# Designing a nanobody against a plant calpain-domain protein

The target is a peptidase C2 calpain domain-containing protein from the lamiids, a group of flowering plants, and the sequence used may be just one domain of it.

Target sequence: MRYSIHSQWRGYSAGGCQDYDSWHQNPQFRLRAMGPDASLPIHVFITLTQGVSFSRTTAGFKNFQSSHDSQMFYIGMRILKTRGRRAAYNIYLHESVGGTDYVNSREISCEMVLDPDPKGYTIVPTTIHPGEEAPFVLSVFTKASVALEAL

Starting nanobody: DVQLVESGGGLVQPGGSLRLSCAASGRTFSLTRFGWFRQAPGKAREFVVAIRGNIIIHDAVSLEGRFTISRDNAKNTVYLQINSLRPEDTAVYYCASIPALRWDITWKEENMDYWGQGTLVTVSS

Modelled complex:
């Protein structure tokens, strides 16, 4: 089964990676196992796909992008055990259960087994630097019944 | 594929100030984490101060406010301002970095991926 959510890094929500104060402002998502699967470990494959970066509109030439405007960002994601809540500005190492490196790619993925947690897990997809703006799709592939929802 | 080059070292009198620079070149896009280390003669290299994104990380010595780190992203350059210089500050100062790949950082010599060649600071009366 595939569960997807469309979102974007934009304005205050383009918070950048965990090295910045604005990290906690990124869009965040709760992944939670449902029904009989809520008491069992689940195997998940998680993907993050970035769209075309937002660019300034210029009259008559919207199809033309400079190399800076059309450049893909470095993207990454972190999966946290924060009792189904948004990650705070300061988070501790033990709250991270997995994630990716930051990669300059249209799409990245990670695969993991998540232990049962009735409150679920928090997924934080980001770019490296604050102010890097683009649409994205977060997808979860699993045999389990899950809820994927914005926080 | 990343080079770090320190500059700005020299001979200064006690109580003086010095600004060190660390210029980064190569594939620097993912570098958000820079640290300054120093090595006094006959001693192990030790952590002084770092900047992680816009967050400053101090050791116990640098907490006393004589060391200020800053970054100019347009120039890919990190600075270390050293004020109220003391003879015990005499050392080779090194810039070091790691990519934003790792979630956890311990600012120790063995955890750094990139090092500069160092710049000598000598404080003498």
């Amino acid at each position: 089964m595939r569960y997807s959510i469309h979102s974007q890094w934009r304005g205050y929500s383009a918070g950048g990676c965990q090295d910045y104060d604005s990290w906690h402002q990124n869009p965040q998502f709760r992944l939670r196992a449902m029904g009989p699967d809520a008491s069992l470990p689940i195997h998940v494959f998680i993907t993050l796909t970035q769209g075309v970066s937002f660019s300034r509109t210029t009259a008559g030439f919207k199809n033309f992008q400079s190399s800076h405007d059309s450049q893909m960002f470095y993207i990454g994601m972190r999966i946290l055990k924060t009792r189904g809540r948004r990650a705070a500005y300061n988070i501790y190492l033990h709250e991270s259960v997995g994630g990716t490196d930051y990669v300059n790619s249209r799409e990245i993925s990670c695969e993991m087994v998540l232990d049962p947690d009735p409150k679920g897990y928090t997924i934080v997809p980001t770019t490296i630097h604050p102010g890097e703006e683009a649409p994205f799709v977060l997808s979860v592939f699993t045999k389990a019944s899950v809820a994927l929802e914005a926080l | 594929d990343v080079q770090l080059v320190e500059s700005g070292g020299g001979l200064v009198q006690p109580g003086g100030s010095l600004r060190l620079s660390c210029a980064a070149s190569g594939r620097t896009f993912s570098l958000t984490r820079f640290g300054w280390f120093r090595q006094a003669p006959g001693k192990a290299r030790e952590f002084v101060v770092a900047i992680r994104g816009n967050i400053i990380i101090h050791d116990a010595v640098s907490l006393e406010g004589r060391f200020t780190i800053s970054r100019d992203n347009a120039k890919n350059t990190v600075y270390l301002q050293i004020n109220s210089l003391r003879p015990e500050d005499t050392a080779v100062y090194y810039c070091a970095s790691i990519p934003a790949l790792r979630w956890d950082i311990t600012w120790k010599e063995e955890n750094m991926d990139y090092w500069g060649q160092g710049t000598l600071v000598t404080v003498s009366s």

Every structure and outcome here is a model's prediction, and none comes from an experiment. Residues are numbered sequentially along each chain, not by an antibody scheme.

The starting design meets the target with all three binding loops. In CDR1, Phe29 rests on target Tyr74, while Thr32 and Arg33 reach target Asp19. CDR2 brings Arg52 to the same aspartate and Asn54 to target Tyr20 and Asp21. In CDR3, Leu101 lies against target Asp101, and Trp103 settles among target Gln18, Trp23, Arg78, Ile91, Leu93 and Ser96. Each round makes replacements in the best design so far and is compared with it.

Round 1. I98M replaces a CDR3 isoleucine that has no lasting contact with the target. Predicted binding is improved, and the replacement is kept. The methionine stays clear of the target too, so the contacts do not explain the gain.

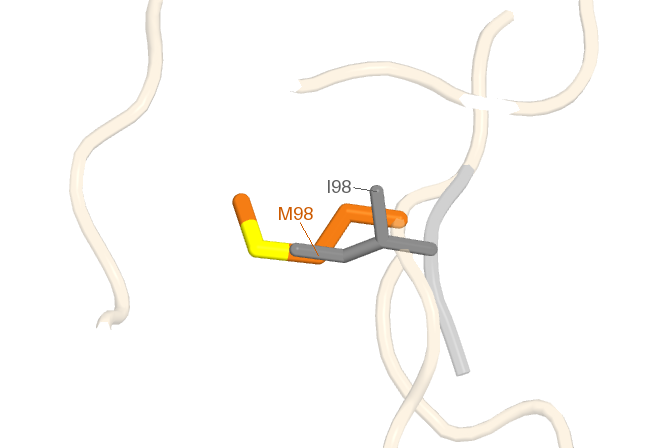
I98M, with the old side chain gray and the new one orange; target residues, blue in close-ups, are too distant to appear here. Here and below, any dashes link polar atoms that lie close in one sampled model; the description keeps to bonds found in a majority of the models.

Round 2. A100M+I105V changes two CDR3 residues: Ala100 only grazes target Gln18 and Asp19, and Ile105 has no regular partner. The pair is predicted to boost binding greatly and is carried forward. Met100 packs against target Cys17 and Ile128, while Val105 brushes target Gln18, Asp19 and Leu93. The nanobody also shifts: its Leu31 takes over target Tyr74 from Phe29, and its Ser30 takes over the backbone hydrogen bond to target His129. Methionine plausibly covers a nonpolar patch that alanine cannot reach, but neither replacement is tested alone, so the credit belongs to the pair.

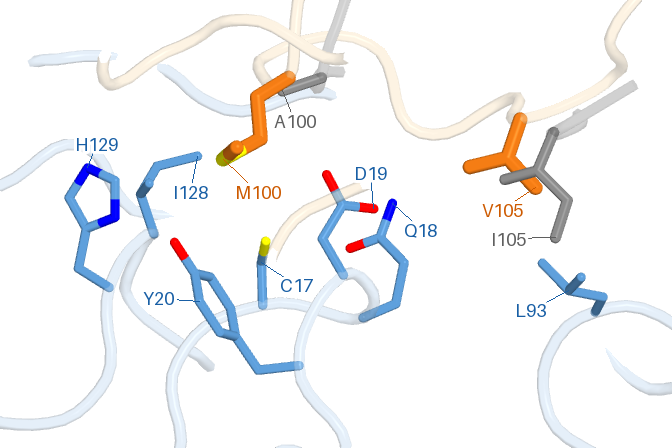
A100M+I105V, shown with target residues including Cys17, Gln18, Asp19, Leu93 and Ile128.

Round 3. R33W puts tryptophan in place of the CDR1 arginine that forms a salt bridge with target Asp19. Predicted binding is much weaker, and Arg33 stays. The variant cannot be placed on the target with any confidence. A bulky, neutral ring cannot offset the aspartate's negative charge, which is the likely problem.

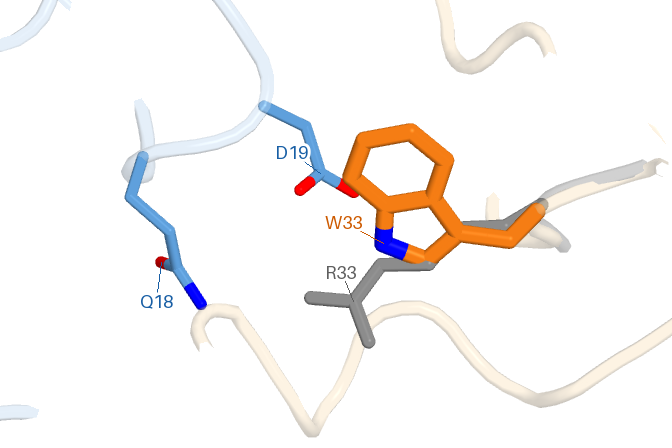
R33W beside target Gln18 and Asp19, with the variant overlaid on the earlier design's pose.

Round 4. G53I+L101D alters two loops. Gly53 in CDR2 skims target Asp19 and Tyr20, while Leu101 in CDR3 nestles against target Tyr74, Tyr102 and Ile128 and shares a backbone hydrogen bond with that Tyr102. The variant is far inferior by the score and is dropped. No reliable pose emerges. Aspartate may put a charge on a nonpolar surface, or isoleucine may crowd a spot suited to glycine; this round cannot separate the two.

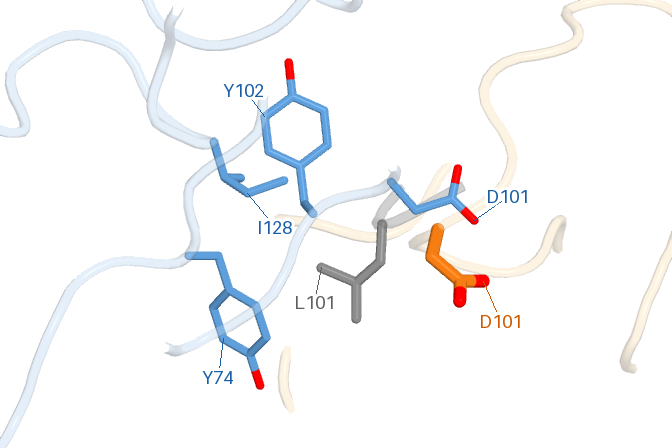
L101D with target Tyr74, Asp101, Tyr102 and Ile128, the variant overlaid on the earlier design's pose.

Round 5. I57T swaps a CDR2 isoleucine that sits off the interface for the smaller, polar threonine. Predicted binding is stronger, so Thr57 joins the best design so far. It makes no lasting target contact either. Binder Trp103 picks up packing with target Ile91, but that change in another loop offers no clear explanation.

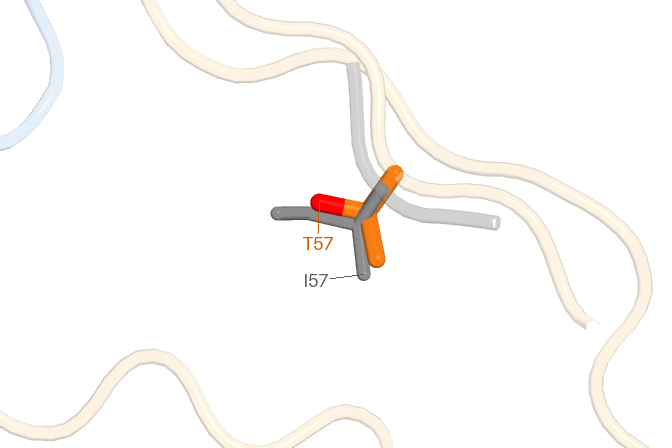
I57T, with no target residue near enough to draw.

Round 6. L101I tries leucine's isomer at the CDR3 position that touches target Tyr74, Tyr102 and Ile128. Predicted binding is essentially unchanged, and Leu101 is retained. Isoleucine keeps both tyrosines and the backbone hydrogen bond, though it loses Ile128. The site seems to tolerate a different shape when size and nonpolar character are preserved.

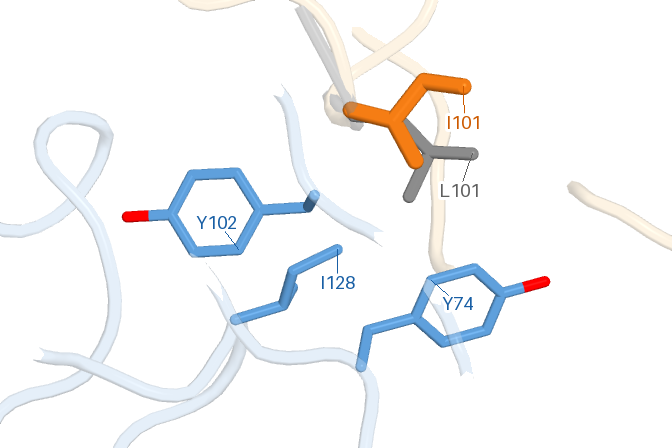
L101I next to target Tyr74, Tyr102 and Ile128.

Round 7. L31I+R102K changes Leu31 in CDR1, which leans on target Tyr74 and Ile128, and Arg102 in CDR3, which lightly touches target Gln18 and Asp101. Together they are predicted to diminish binding sharply, and neither is kept. Ile31 has no stable hold on the target, and Lys102 only grazes Gln18. Binder Asn54 also loses a hydrogen bond to target Asp21, as does binder Trp103 to target Asp101. Isoleucine branches closer to the backbone and may not reach as leucine does, though this round alone cannot assign the loss.

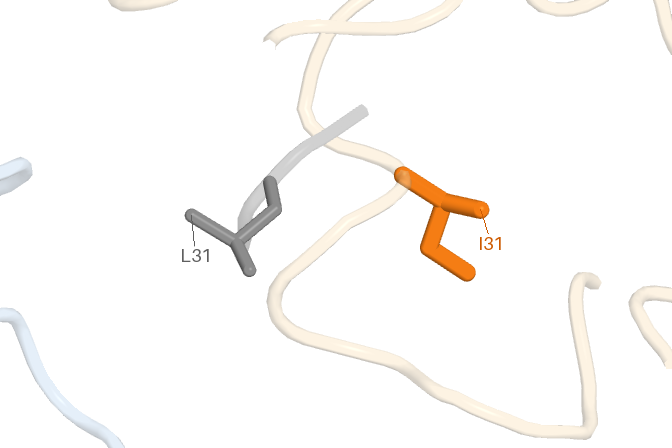
L31I, with the old binder overlaid on the new pose and no target residue close enough to show.

Round 8. W107F shrinks a CDR3 aromatic residue that does not engage the target. The score hardly moves, and Trp107 remains. Phenylalanine is likewise out of contact, which probably explains the tolerance. Added packing of binder Trp103 on target Leu93 and binder Val105 on target Gln18 brings no evident benefit.

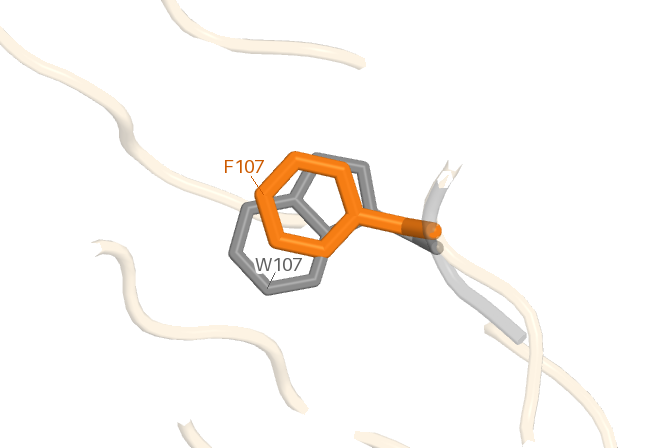
W107F, with no target residue within drawing range.

Round 9. N54K replaces the CDR2 asparagine that lies against target Tyr20 and hydrogen bonds to both the backbone and side chain of target Asp21. Predicted binding is greatly reduced, so Asn54 stays. Lysine preserves only the position's backbone hydrogen bond with target Asp19. A positive charge might seem suited to this acidic loop, but the site appears to depend on the precise fit of a short amide.

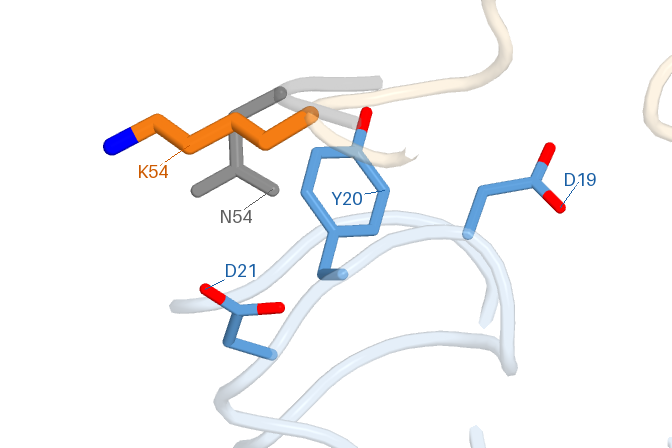
N54K alongside target Asp19, Tyr20 and Asp21.

Round 10. E109P introduces proline at a CDR3 glutamate with no consistent target partner. Predicted binding is about the same, and the replacement is not adopted. Proline makes no lasting contact either, and the loop apparently accommodates its rigid backbone. Binder Trp103 loses its packing with target Ile91, suggesting that this contact alone matters little.

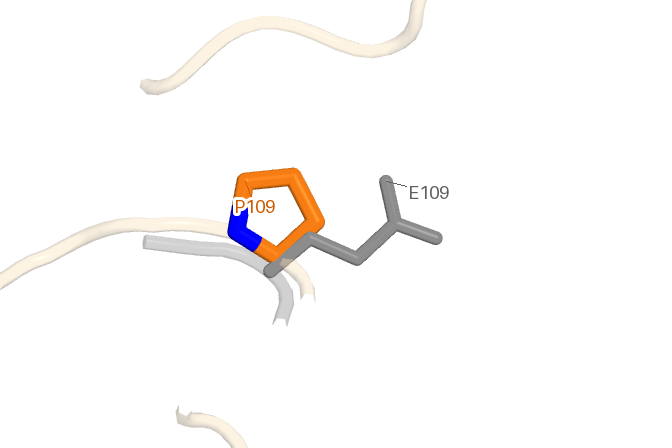
E109P, with no target residue close enough to appear.

Round 11. R52Q removes the charge from the CDR2 arginine that forms a salt bridge with target Asp19 and a hydrogen bond to the backbone of target Gln18. By the score, the variant is far inferior, and it is set aside. Glutamine still touches and hydrogen bonds to Asp19, but the nanobody shifts, taking its Leu31 off target Tyr74 and its Ile55 off target Asp19 and Tyr20. A neutral hydrogen bond seems a poor substitute for arginine's charge and reach.

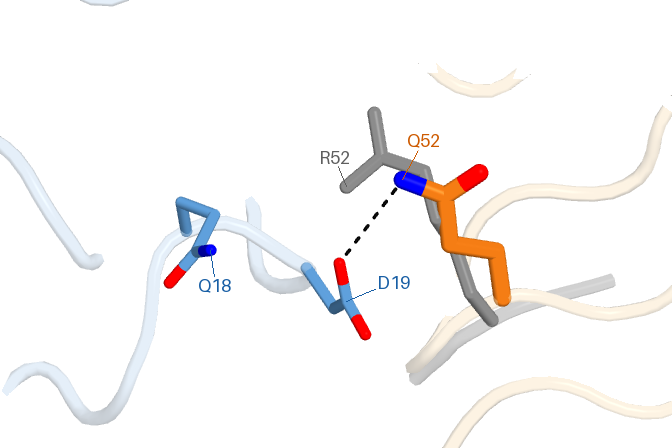
R52Q with target Gln18 and Asp19.

Round 12. L31G strips away the CDR1 side chain that rests on target Tyr74 and Ile128. Predicted binding is far weaker, and Leu31 is retained. Glycine has no lasting contact with the target, and binder Asn54 again loses a hydrogen bond to target Asp21. Taken with round 7, this suggests that leucine both covers the nonpolar patch and helps keep the neighboring loop seated.

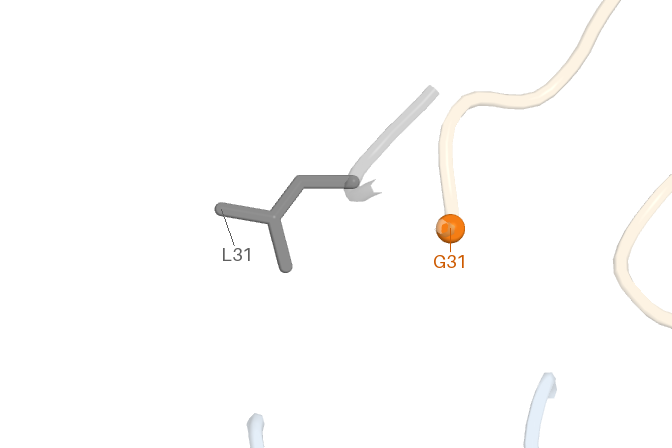
L31G, with the old binder overlaid on the new pose and no target residue near enough to draw.

Round 13. R102Y places an aromatic ring where the binder's arginine just brushes target Gln18 and Asp101. The replacement is predicted to diminish binding substantially and is discarded. The new tyrosine finds no stable partner, and the pose moves. Binder Leu31 and Leu101 both leave target Tyr74, and Leu101 loses its backbone hydrogen bond with target Tyr102. Since arginine's own contacts are so light, the cost probably comes from disturbing how the loop sits.

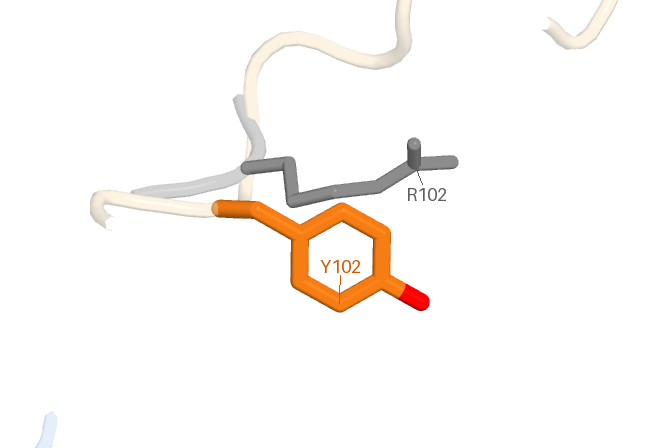
R102Y, with the old binder overlaid on the new pose and no target residue within drawing range.

Round 14. R102K, this time alone, gives lysine the arginine's place at the edge of target Gln18 and Asp101. Predicted binding is effectively unchanged, so Arg102 stays. Lysine packs against Asp101 and forms a salt bridge with it, without a net gain. Either flexible, positive side chain seems acceptable here, which points to L31I, alone or in combination, as the source of the loss in round 7.

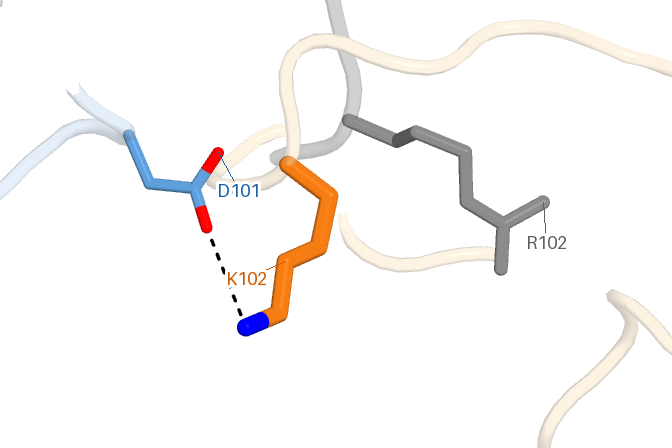
R102K beside target Asp101.

Round 15. N54G removes the CDR2 amide that engages target Tyr20 and Asp21. Predicted binding is sharply reduced, and the replacement is rejected. The loop settles elsewhere, with Gly54 making backbone hydrogen bonds to target Gln18 and Ile91, while binder Arg52 loses its salt bridge to target Asp19. With both lysine and glycine faring badly, asparagine's hydrogen bonds likely hold CDR2 in position on the acidic loop.

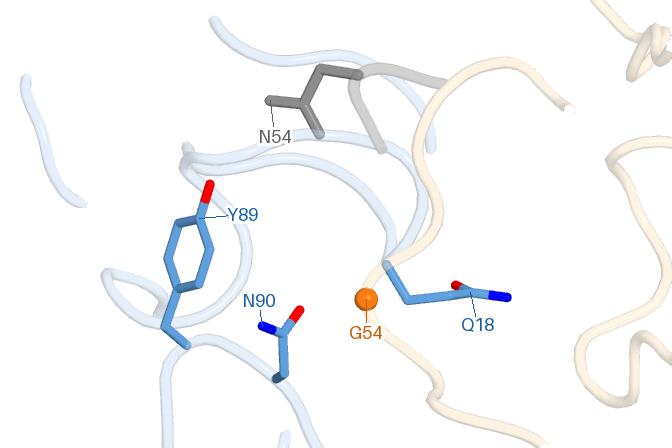
N54G with target Gln18, Tyr89 and Asn90, the old binder overlaid on the new pose.

The best design overall is the one from round 5, carrying I57T+I98M+A100M+I105V. Its predicted binding is far stronger than the starting design's, and its interface is modelled with confidence.

Final nanobody: DVQLVESGGGLVQPGGSLRLSCAASGRTFSLTRFGWFRQAPGKAREFVVAIRGNIITHDAVSLEGRFTISRDNAKNTVYLQINSLRPEDTAVYYCASMPMLRWDVTWKEENMDYWGQGTLVTVSS

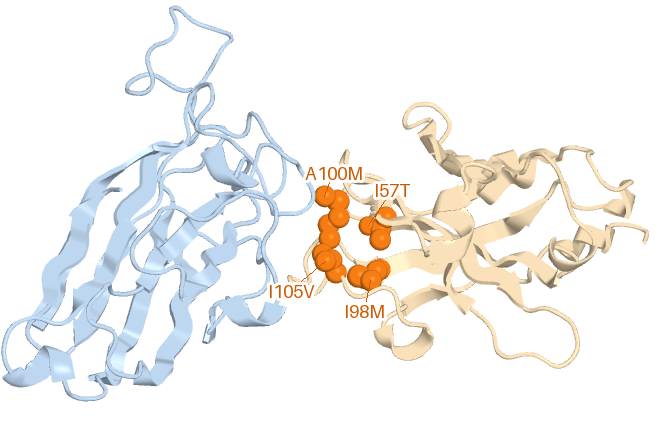
The whole final complex, with the target pale blue, the binder pale orange and the side chains that differ from the start as orange spheres.

The predictions favor a binder that matches both a charged and a nonpolar region of this target. The acidic loop from Gln18 to Asp21 is best met by arginines at binder positions 33 and 52, both paired with target Asp19, and by asparagine at 54, hydrogen bonded to target Asp21. The nonpolar surface of target Cys17, Tyr74, Tyr102 and Ile128 suits leucine at binder position 31 and leucine or isoleucine at 101. It probably suits methionine at 100 as well, though that gain comes jointly with Val105. Binder Trp103, never replaced, lies against target Gln18, Trp23, Arg78 and Ile91.

Away from direct contact, the predictions favor Thr57 and Met98 in the binder for reasons that remain unclear, and they tolerate Phe107 and Pro109. They argue against removing the charge at 33 or 52, trading Asn54 for lysine or glycine, losing leucine's reach at 31, or putting tyrosine at 102, where arginine or lysine fits. They also disfavor combining a bulky residue at 53 with an acidic one at 101.